# Editing a minibinder against a Flavobacteriales monooxygenase

The starting design was a 93-residue minibinder that laid its helices 3, 4 and 5 against a helical patch on its target, an antibiotic biosynthesis monooxygenase from Flavobacteriales. Every structure here was predicted, and every binding outcome was computed from those structures rather than measured.

Target sequence: MKTRFNMGILRIVRMEFEEQSVASFDVLFQEIHERIQAFDGCERVMVLTSTSQANQRTTMSWWKDEASLNAYRKSEFFGAVWPRTKALFSKDPIAWSMDWSSEIVRPI

Starting binder: SEDEEFRRRLREDPRYQRKLREFLRRLGVSEEEFEEIVRRFARQGFSASFAYYSIPYYFASRASEEGKGISAGRALRLARDLELEAARVAAAR

Modelled complex:
Amino acid sequence: MKTRFNMGILRIVRMEFEEQSVASFDVLFQEIHERIQAFDGCERVMVLTSTSQANQRTTMSWWKDEASLNAYRKSEFFGAVWPRTKALFSKDPIAWSMDWSSEIVRPI
Amino acid sequence: SEDEEFRRRLREDPRYQRKLREFLRRLGVSEEEFEEIVRRFARQGFSASFAYYSIPYYFASRASEEGKGISAGRALRLARDLELEAARVAAAR
Repeated sequence: MKTRFNMGILRIVRMEFEEQSVASFDVLFQEIHERIQAFDGCERVMVLTSTSQANQRTTMSWWKDEASLNAYRKSEFFGAVWPRTKALFSKDPIAWSMDWSSEIVRPI
Repeated sequence: SEDEEFRRRLREDPRYQRKLREFLRRLGVSEEEFEEIVRRFARQGFSASFAYYSIPYYFASRASEEGKGISAGRALRLARDLELEAARVAAAR
């Protein structure tokens, strides 16, 4: 049995884009998502779209620990990509981190 | 390779080169430092276009944080202008 009780970090970033800029973000994210996922300690990255707000995107990224997330956020890669993304926003983003677990409770 | 061709076209485009020199001057970045970061991105497997589109934003963000007398908004607009010039060169035939 493989039990996942890793108390990793989930980072969520909700972004709002100018109507004419959201396609540019989608192209950028397609170019970088595998590279983000390849960072040491990154387990998964995904982007979500709002069912009602075409200009909103939310990214979710899962990290082994806070140190891994911080190393990514301090990287030259992030230092280039994040400001490039910020240039596309209509509003300041909302971001937060939380502990997570994928533990499964198994009945006997 | 497509990367070598893109780098050559940028080097030979006088409009891009004028924008690049203005960008570097206003942000206090040397050509040597700019190209070093480009080389680091290349060693990490990034395409030349990704590097040349993205790296201006890295320096723009750093300059505004270091208090070099430029607002974050103005610095990002300079980076966007340079990115758009590189994109123009990529699209030319």

Binder helix 4 ran through the middle of the site. Its F50 rested on target I32 and F77, its S54 hydrogen-bonded to target R84, and its Y57, Y58 and S61 lay along the target helix that carried E76, A80 and P83. On one flank, binder R40 formed a salt bridge with target E76, while the end of helix 3 and the following loop met target R35. On the other, binder E83 paired with target R84.

Each round edited the parent, meaning the best design up to that point. All edits were in the binder.

## The central helix and its flanks

Round 1 combined S54A, Y58E and E83D, and predicted binding fell sharply. Alanine removed the hydroxyl that had bonded to target R84, and aspartate shortened the acid paired with that same arginine. Glutamate replaced a ring lying on target E76, G79 and A80, possibly setting acid against acid. The variant had no reliable pose, and the loss could not be assigned to one edit.

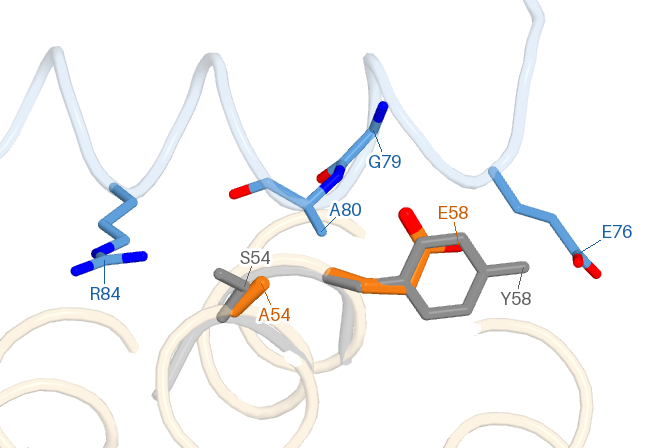
Y58E and S54A, overlaid on the parent's pose near target E76, G79, A80 and R84, with old side chains gray, new ones orange and target residues blue. The close-ups each come from a single predicted structure, whose polar contacts are dashed; a bond that most other predictions lack is treated as absent in the text.

In round 2, placing Q44M, Y57I and L76I in the parent shifted modelled binding far downward. Binder Q44 had made a backbone hydrogen bond to target R35, while binder Y57 and L76 both leaned on target P83. Isoleucine branches close to the backbone and may have covered that proline poorly, but the new complex was too uncertain to show this.

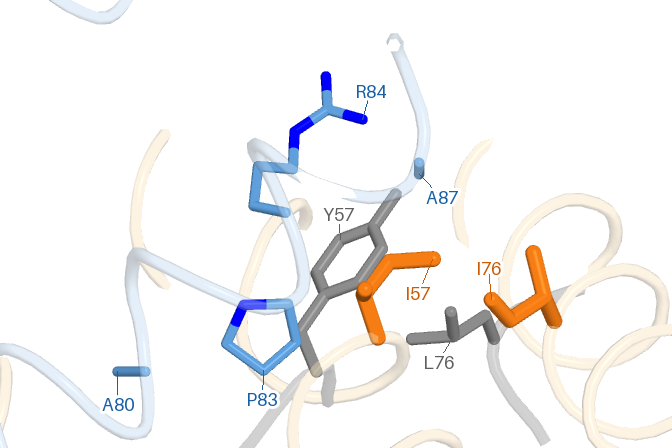
Y57I and L76I beside target A80, P83, R84 and A87.

Round 3's R40K, Y58N and E83Y produced much looser predicted binding than the parent's. Lysine kept the charge that had faced target E76, but tyrosine could not replace the salt bridge to target R84, and asparagine offered target G79 and A80 far less surface than a ring. With no dependable placement of the binder, these effects could not be separated.

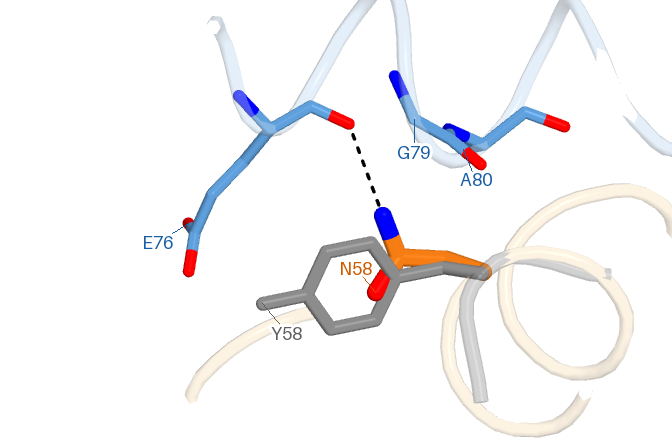
Y58N with target E76, G79 and A80.

With Y53Q, Y57Q and Y58T in round 4, computed binding dropped steeply. Binder Y53 had only grazed target R84, whereas the other two tyrosines covered much of the target helix from E76 to R84. Stripping so much aromatic surface from binder helix 4 plausibly explained why no clear pose emerged.

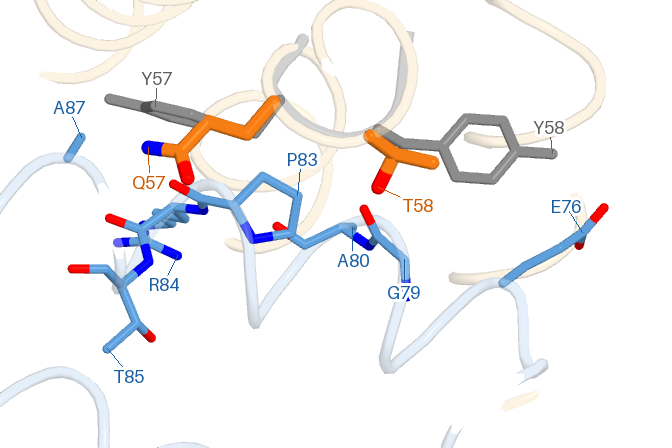
Y57Q and Y58T, overlaid on the parent's pose near target E76, A80, P83 and R84.

Round 5 put F50W alone into the parent and moved predicted binding strongly in the unfavorable direction. The phenylalanine had nestled against the hydrophobic target residues I32 and F77. Tryptophan is also aromatic, but it is larger and carries a polar NH, so the site may have lacked room for it. Its own contacts could not be established.

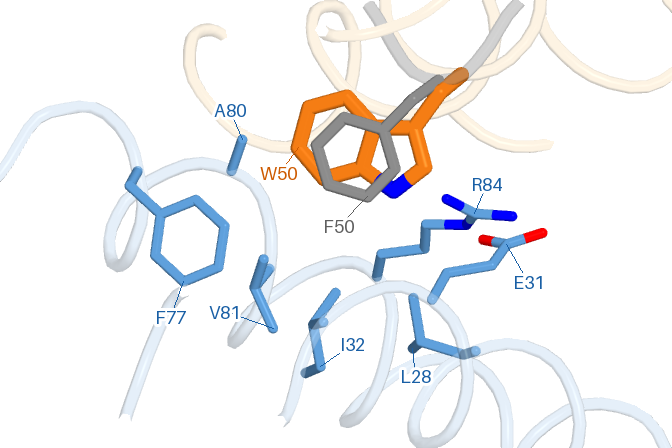
F50W among target L28, E31, I32, F77 and V81.

## Helix 3 and the adjoining loop

In round 6, R40H gave much weaker modelled binding than the parent. The arginine had lain against target E76 and formed a salt bridge with it. Histidine is shorter and mostly uncharged at neutral pH, so it probably could not maintain that pairing, although there was no trustworthy pose to inspect.

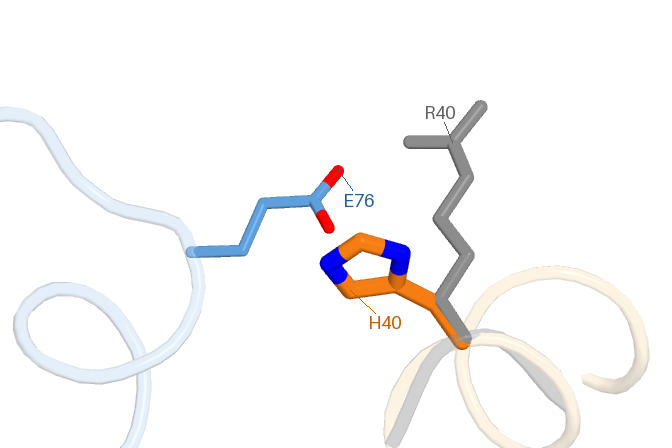
R40H, overlaid on the parent's pose beside target E76.

Round 7 brought F41P, F46L and Y57I, and predicted binding went far down. Binder F41 had contacted target E76 and A80, binder F46 target R35 and F77, and binder Y57 target P83 and R84. All three rings were removed, and proline, which lacks a backbone NH, may also have distorted helix 3. The binder's position was left unresolved.

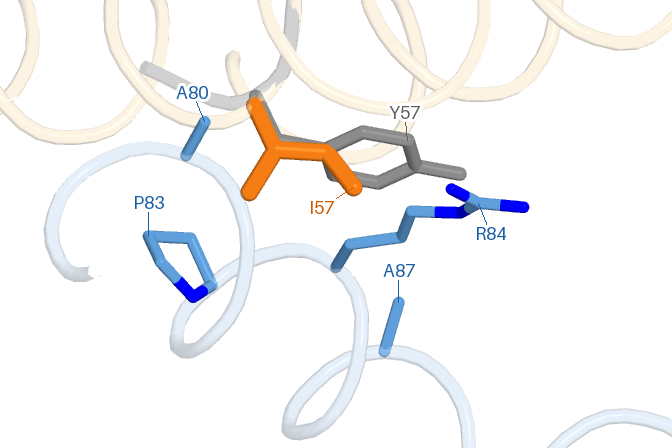
Y57I, overlaid on the parent's pose near target A80, P83, R84 and A87.

Q44N, introduced in round 8, shifted computed binding heavily for the worse. Binder Q44 had reached target R35 through a backbone hydrogen bond, which asparagine could in principle also make, so the contacts did not explain the loss of a credible pose. Asparagine's weaker preference for helices was one possible cause.

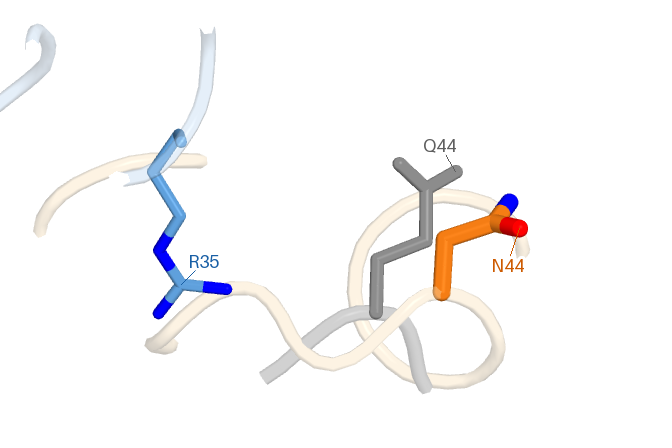
Q44N next to target R35.

## Around target P83 and R84

Round 9's S54N yielded far looser predicted binding than the parent's. The serine had hydrogen-bonded to target R84 from the middle of helix 4. Asparagine can form hydrogen bonds too, but its longer, polar amide may have fitted badly near target A80 and V81. The prediction did not settle on a new arrangement.

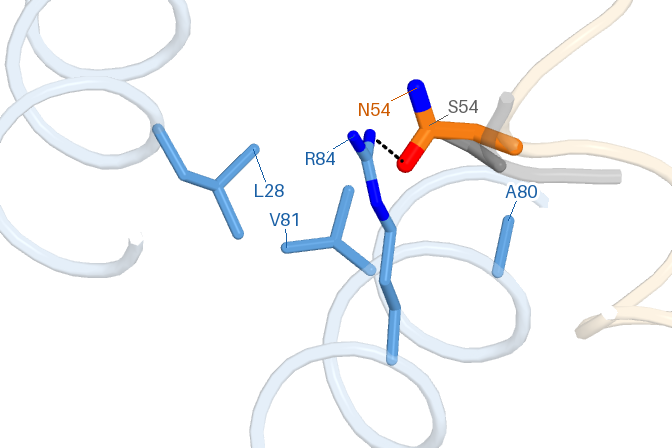
S54N with target L28, A80, V81 and R84.

Under Y57F, Y58V and S61P in round 10, modelled binding declined severely. Phenylalanine preserved the ring that had faced target P83 and R84, but valine removed the one over target G79 and A80. Proline replaced a serine that touched target P83 and risked bending helix 4. No firm pose was available to distinguish these possibilities.

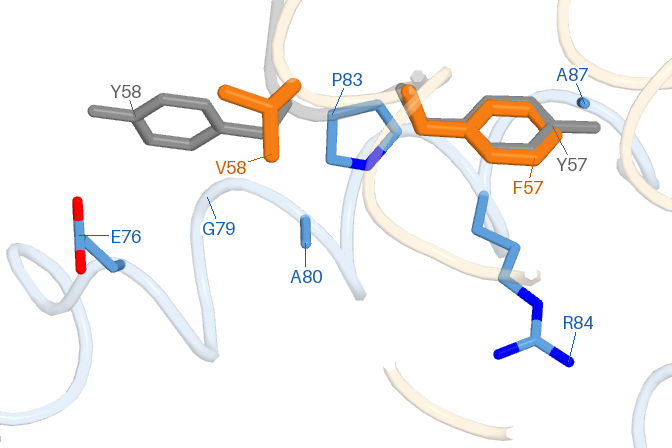
Y57F and Y58V near target E76, G79, A80, P83 and R84.

Round 11 placed I37L, Y57V and R80L in the parent and pushed predicted binding much lower. Binder I37 and R80 had only brushed target E76 and L88, respectively, so the loss of the tyrosine's packing was the natural suspect. That remained an inference, since the variant could not be placed reliably and position 57 was never edited alone.

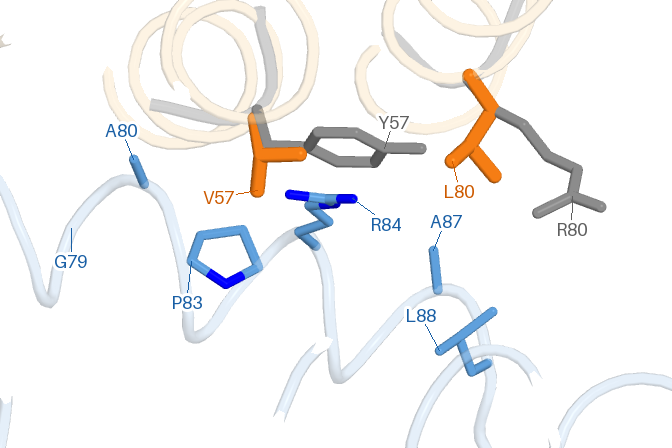
Y57V and R80L, overlaid on the parent's pose near target P83, R84, A87 and L88.

In round 12, E83D by itself produced much weaker computed binding. The glutamate on binder helix 5 had formed a salt bridge with target R84. Aspartate has the same charge but is one methylene shorter, which suggested that reach mattered, although its geometry was not resolved. This edit from round 1 was therefore damaging even without its companions.

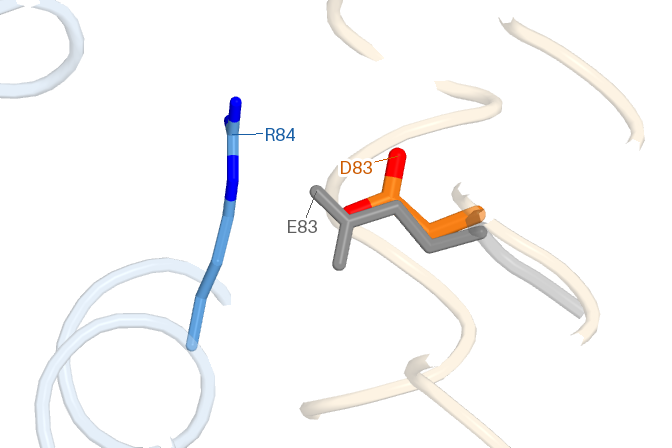
E83D beside target R84.

Round 13 tried Y53R, and predicted binding went up. The tyrosine had made only glancing contact with target R84, and the arginine put a positive charge near that same positive residue. Like charges normally repel, so the contacts did not explain the gain. This variant replaced the starting design as the parent.

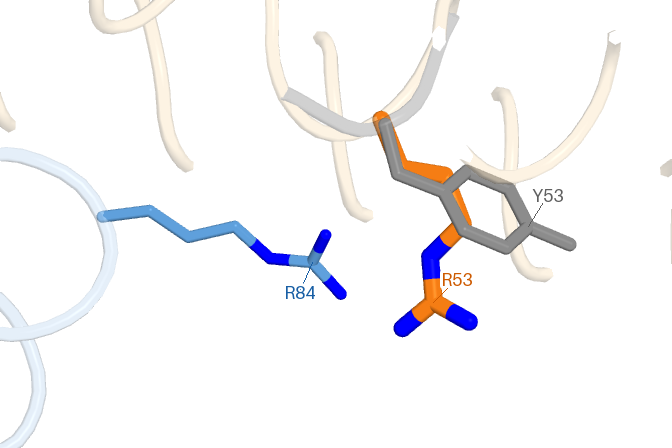
Y53R beside target R84.

## The edges near target E76, E31 and P83

R7L, I37K and R40S, added in round 14, shifted modelled binding favorably. Binder I37 had scarcely reached target E76, but K37 lay against it and took over the salt bridge from position 40, where the new serine supplied a hydrogen bond. This replacement charge may explain why losing R40 was tolerated here and not in round 6. Binder position 7, on helix 1, had no persistent target contact before or after.

Elsewhere, binder Q44 gained a hydrogen bond to target E76, binder R53 a salt bridge with target E31, and binder L76 a contact with target A87, while binder Y58 lost its packing against target E76. No edit could be credited individually, and all three were carried forward.

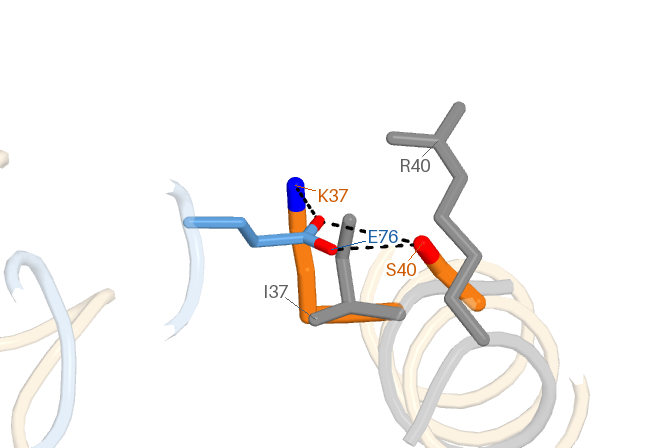
R40S and I37K around target E76.

Round 15's R53K gave predicted binding about equivalent to the parent's. Like arginine, lysine formed a salt bridge with target E31 while staying close to target R84, suggesting that either long, positive side chain would serve. The parent kept R53.

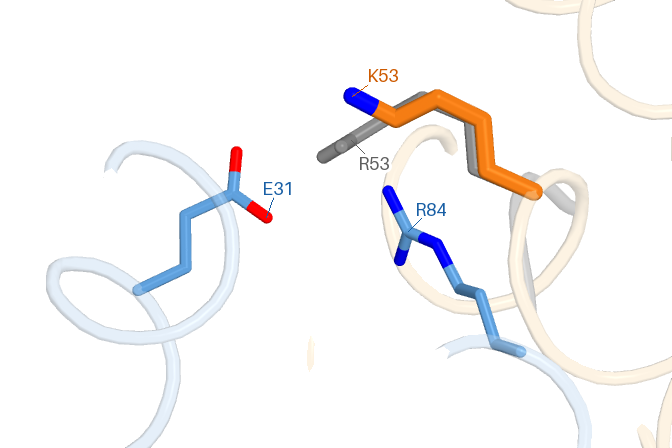
R53K with target E31 and R84.

With S61G in round 16, computed binding stayed roughly where it was. The serine had rested on target P83, whereas glycine hardly met it, so that small contact apparently contributed little. The edit was not retained.

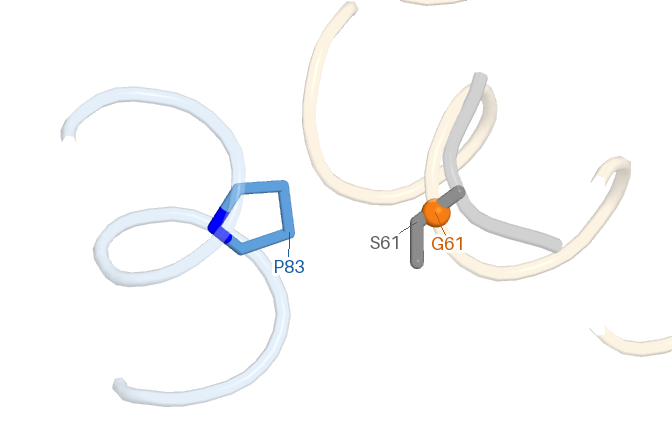
S61G next to target P83.

## The hydrophobic patch around target F77 and V81

Round 17 put F50Y into the parent and shifted predicted binding sharply downward. Binder F50 had been tucked against target E31, I32 and F77, and the variant had no convincing pose. The added hydroxyl may have been crowded, or buried without a partner. Together with F50W, this suggested a site intolerant of larger, more polar rings, and the parent kept its phenylalanine.

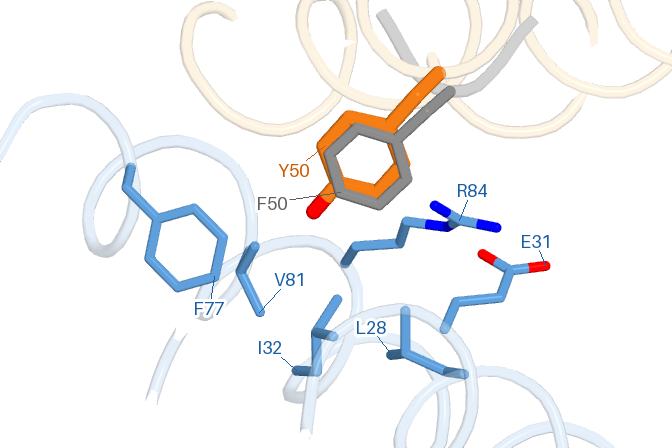
F50Y among target L28, E31, I32, F77 and V81.

In round 18, F46I, S54T and L76R produced tighter modelled binding than the parent's. In the binder's loop, I46 maintained the contacts with target R35 and F77. Binder T54 kept the hydrogen bond to target R84 and added packing against target A80, V81 and R84, while binder F50 gained contacts with target L28 and V81. Binder R76 still touched target A87, but it left target P83 and came near the like-charged target K86.

Threonine's extra methyl group offered a plausible explanation, since it added nonpolar surface while preserving the hydroxyl that alanine and asparagine had lacked. The edits were not tested separately, however, and all three were kept.

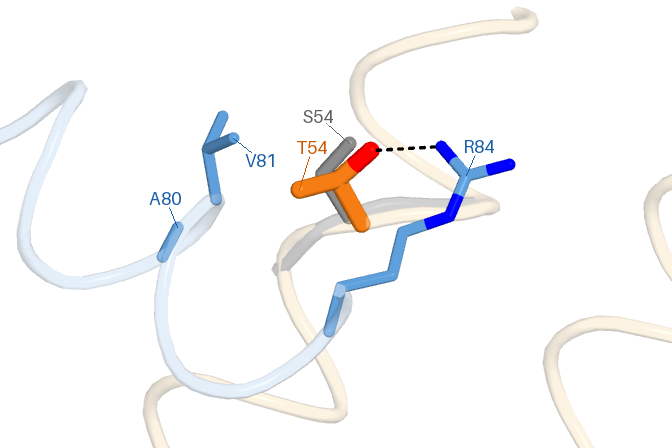
S54T with target A80, V81 and R84.

## The whole interface

The round 18 design was the best overall, with a confidently modelled interface and far better predicted binding than the start. It carried R7L, I37K, R40S, F46I, Y53R, S54T and L76R.

Final binder: SEDEEFLRRLREDPRYQRKLREFLRRLGVSEEEFEEKVRSFARQGISASFAYRTIPYYFASRASEEGKGISAGRARRLARDLELEAARVAAAR

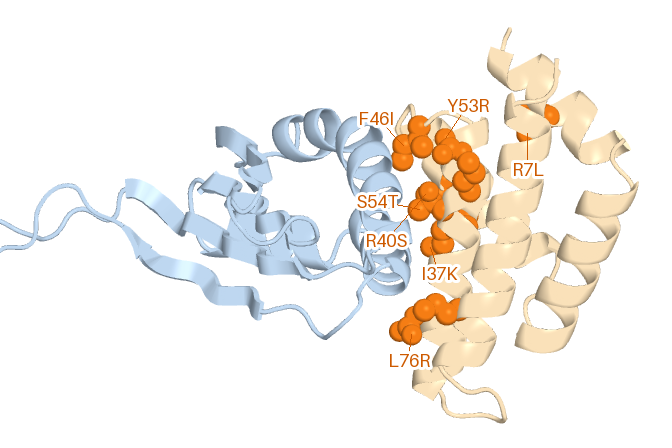
The final complex, with the target pale blue, the binder pale orange and the side chains that differ from the start as orange spheres.

At the center of the interface, the predictions favored phenylalanine at binder position 50, against target L28, I32 and V81, and a small hydroxyl-bearing residue at binder position 54, facing target R84. The best design also retained binder F41, Y57 and Y58 along the target helix, although the evidence for those rings came only from combined edits.

Around that center, the predictions favored complementary charges with enough reach: glutamate at binder position 83 for target R84, arginine or lysine at binder position 53 near target E31, and a positive residue on helix 3 for target E76. The best arrangement found there used binder K37, supported by hydrogen bonds from binder S40 and Q44. Binder Q44 and G45 also held target R35 through backbone hydrogen bonds. There was more freedom at binder position 61, which tolerated glycine, and at 46 and 76, which accepted isoleucine and arginine alongside S54T.

The predictions disfavored larger or more polar rings at binder position 50, asparagine at 44 or 54, a shortened acid at 83, and leaving target E76 without a positive partner. Variants that put proline into the binder's interface helices or removed the rings at 57 and 58 also fared poorly, though always in the company of other edits.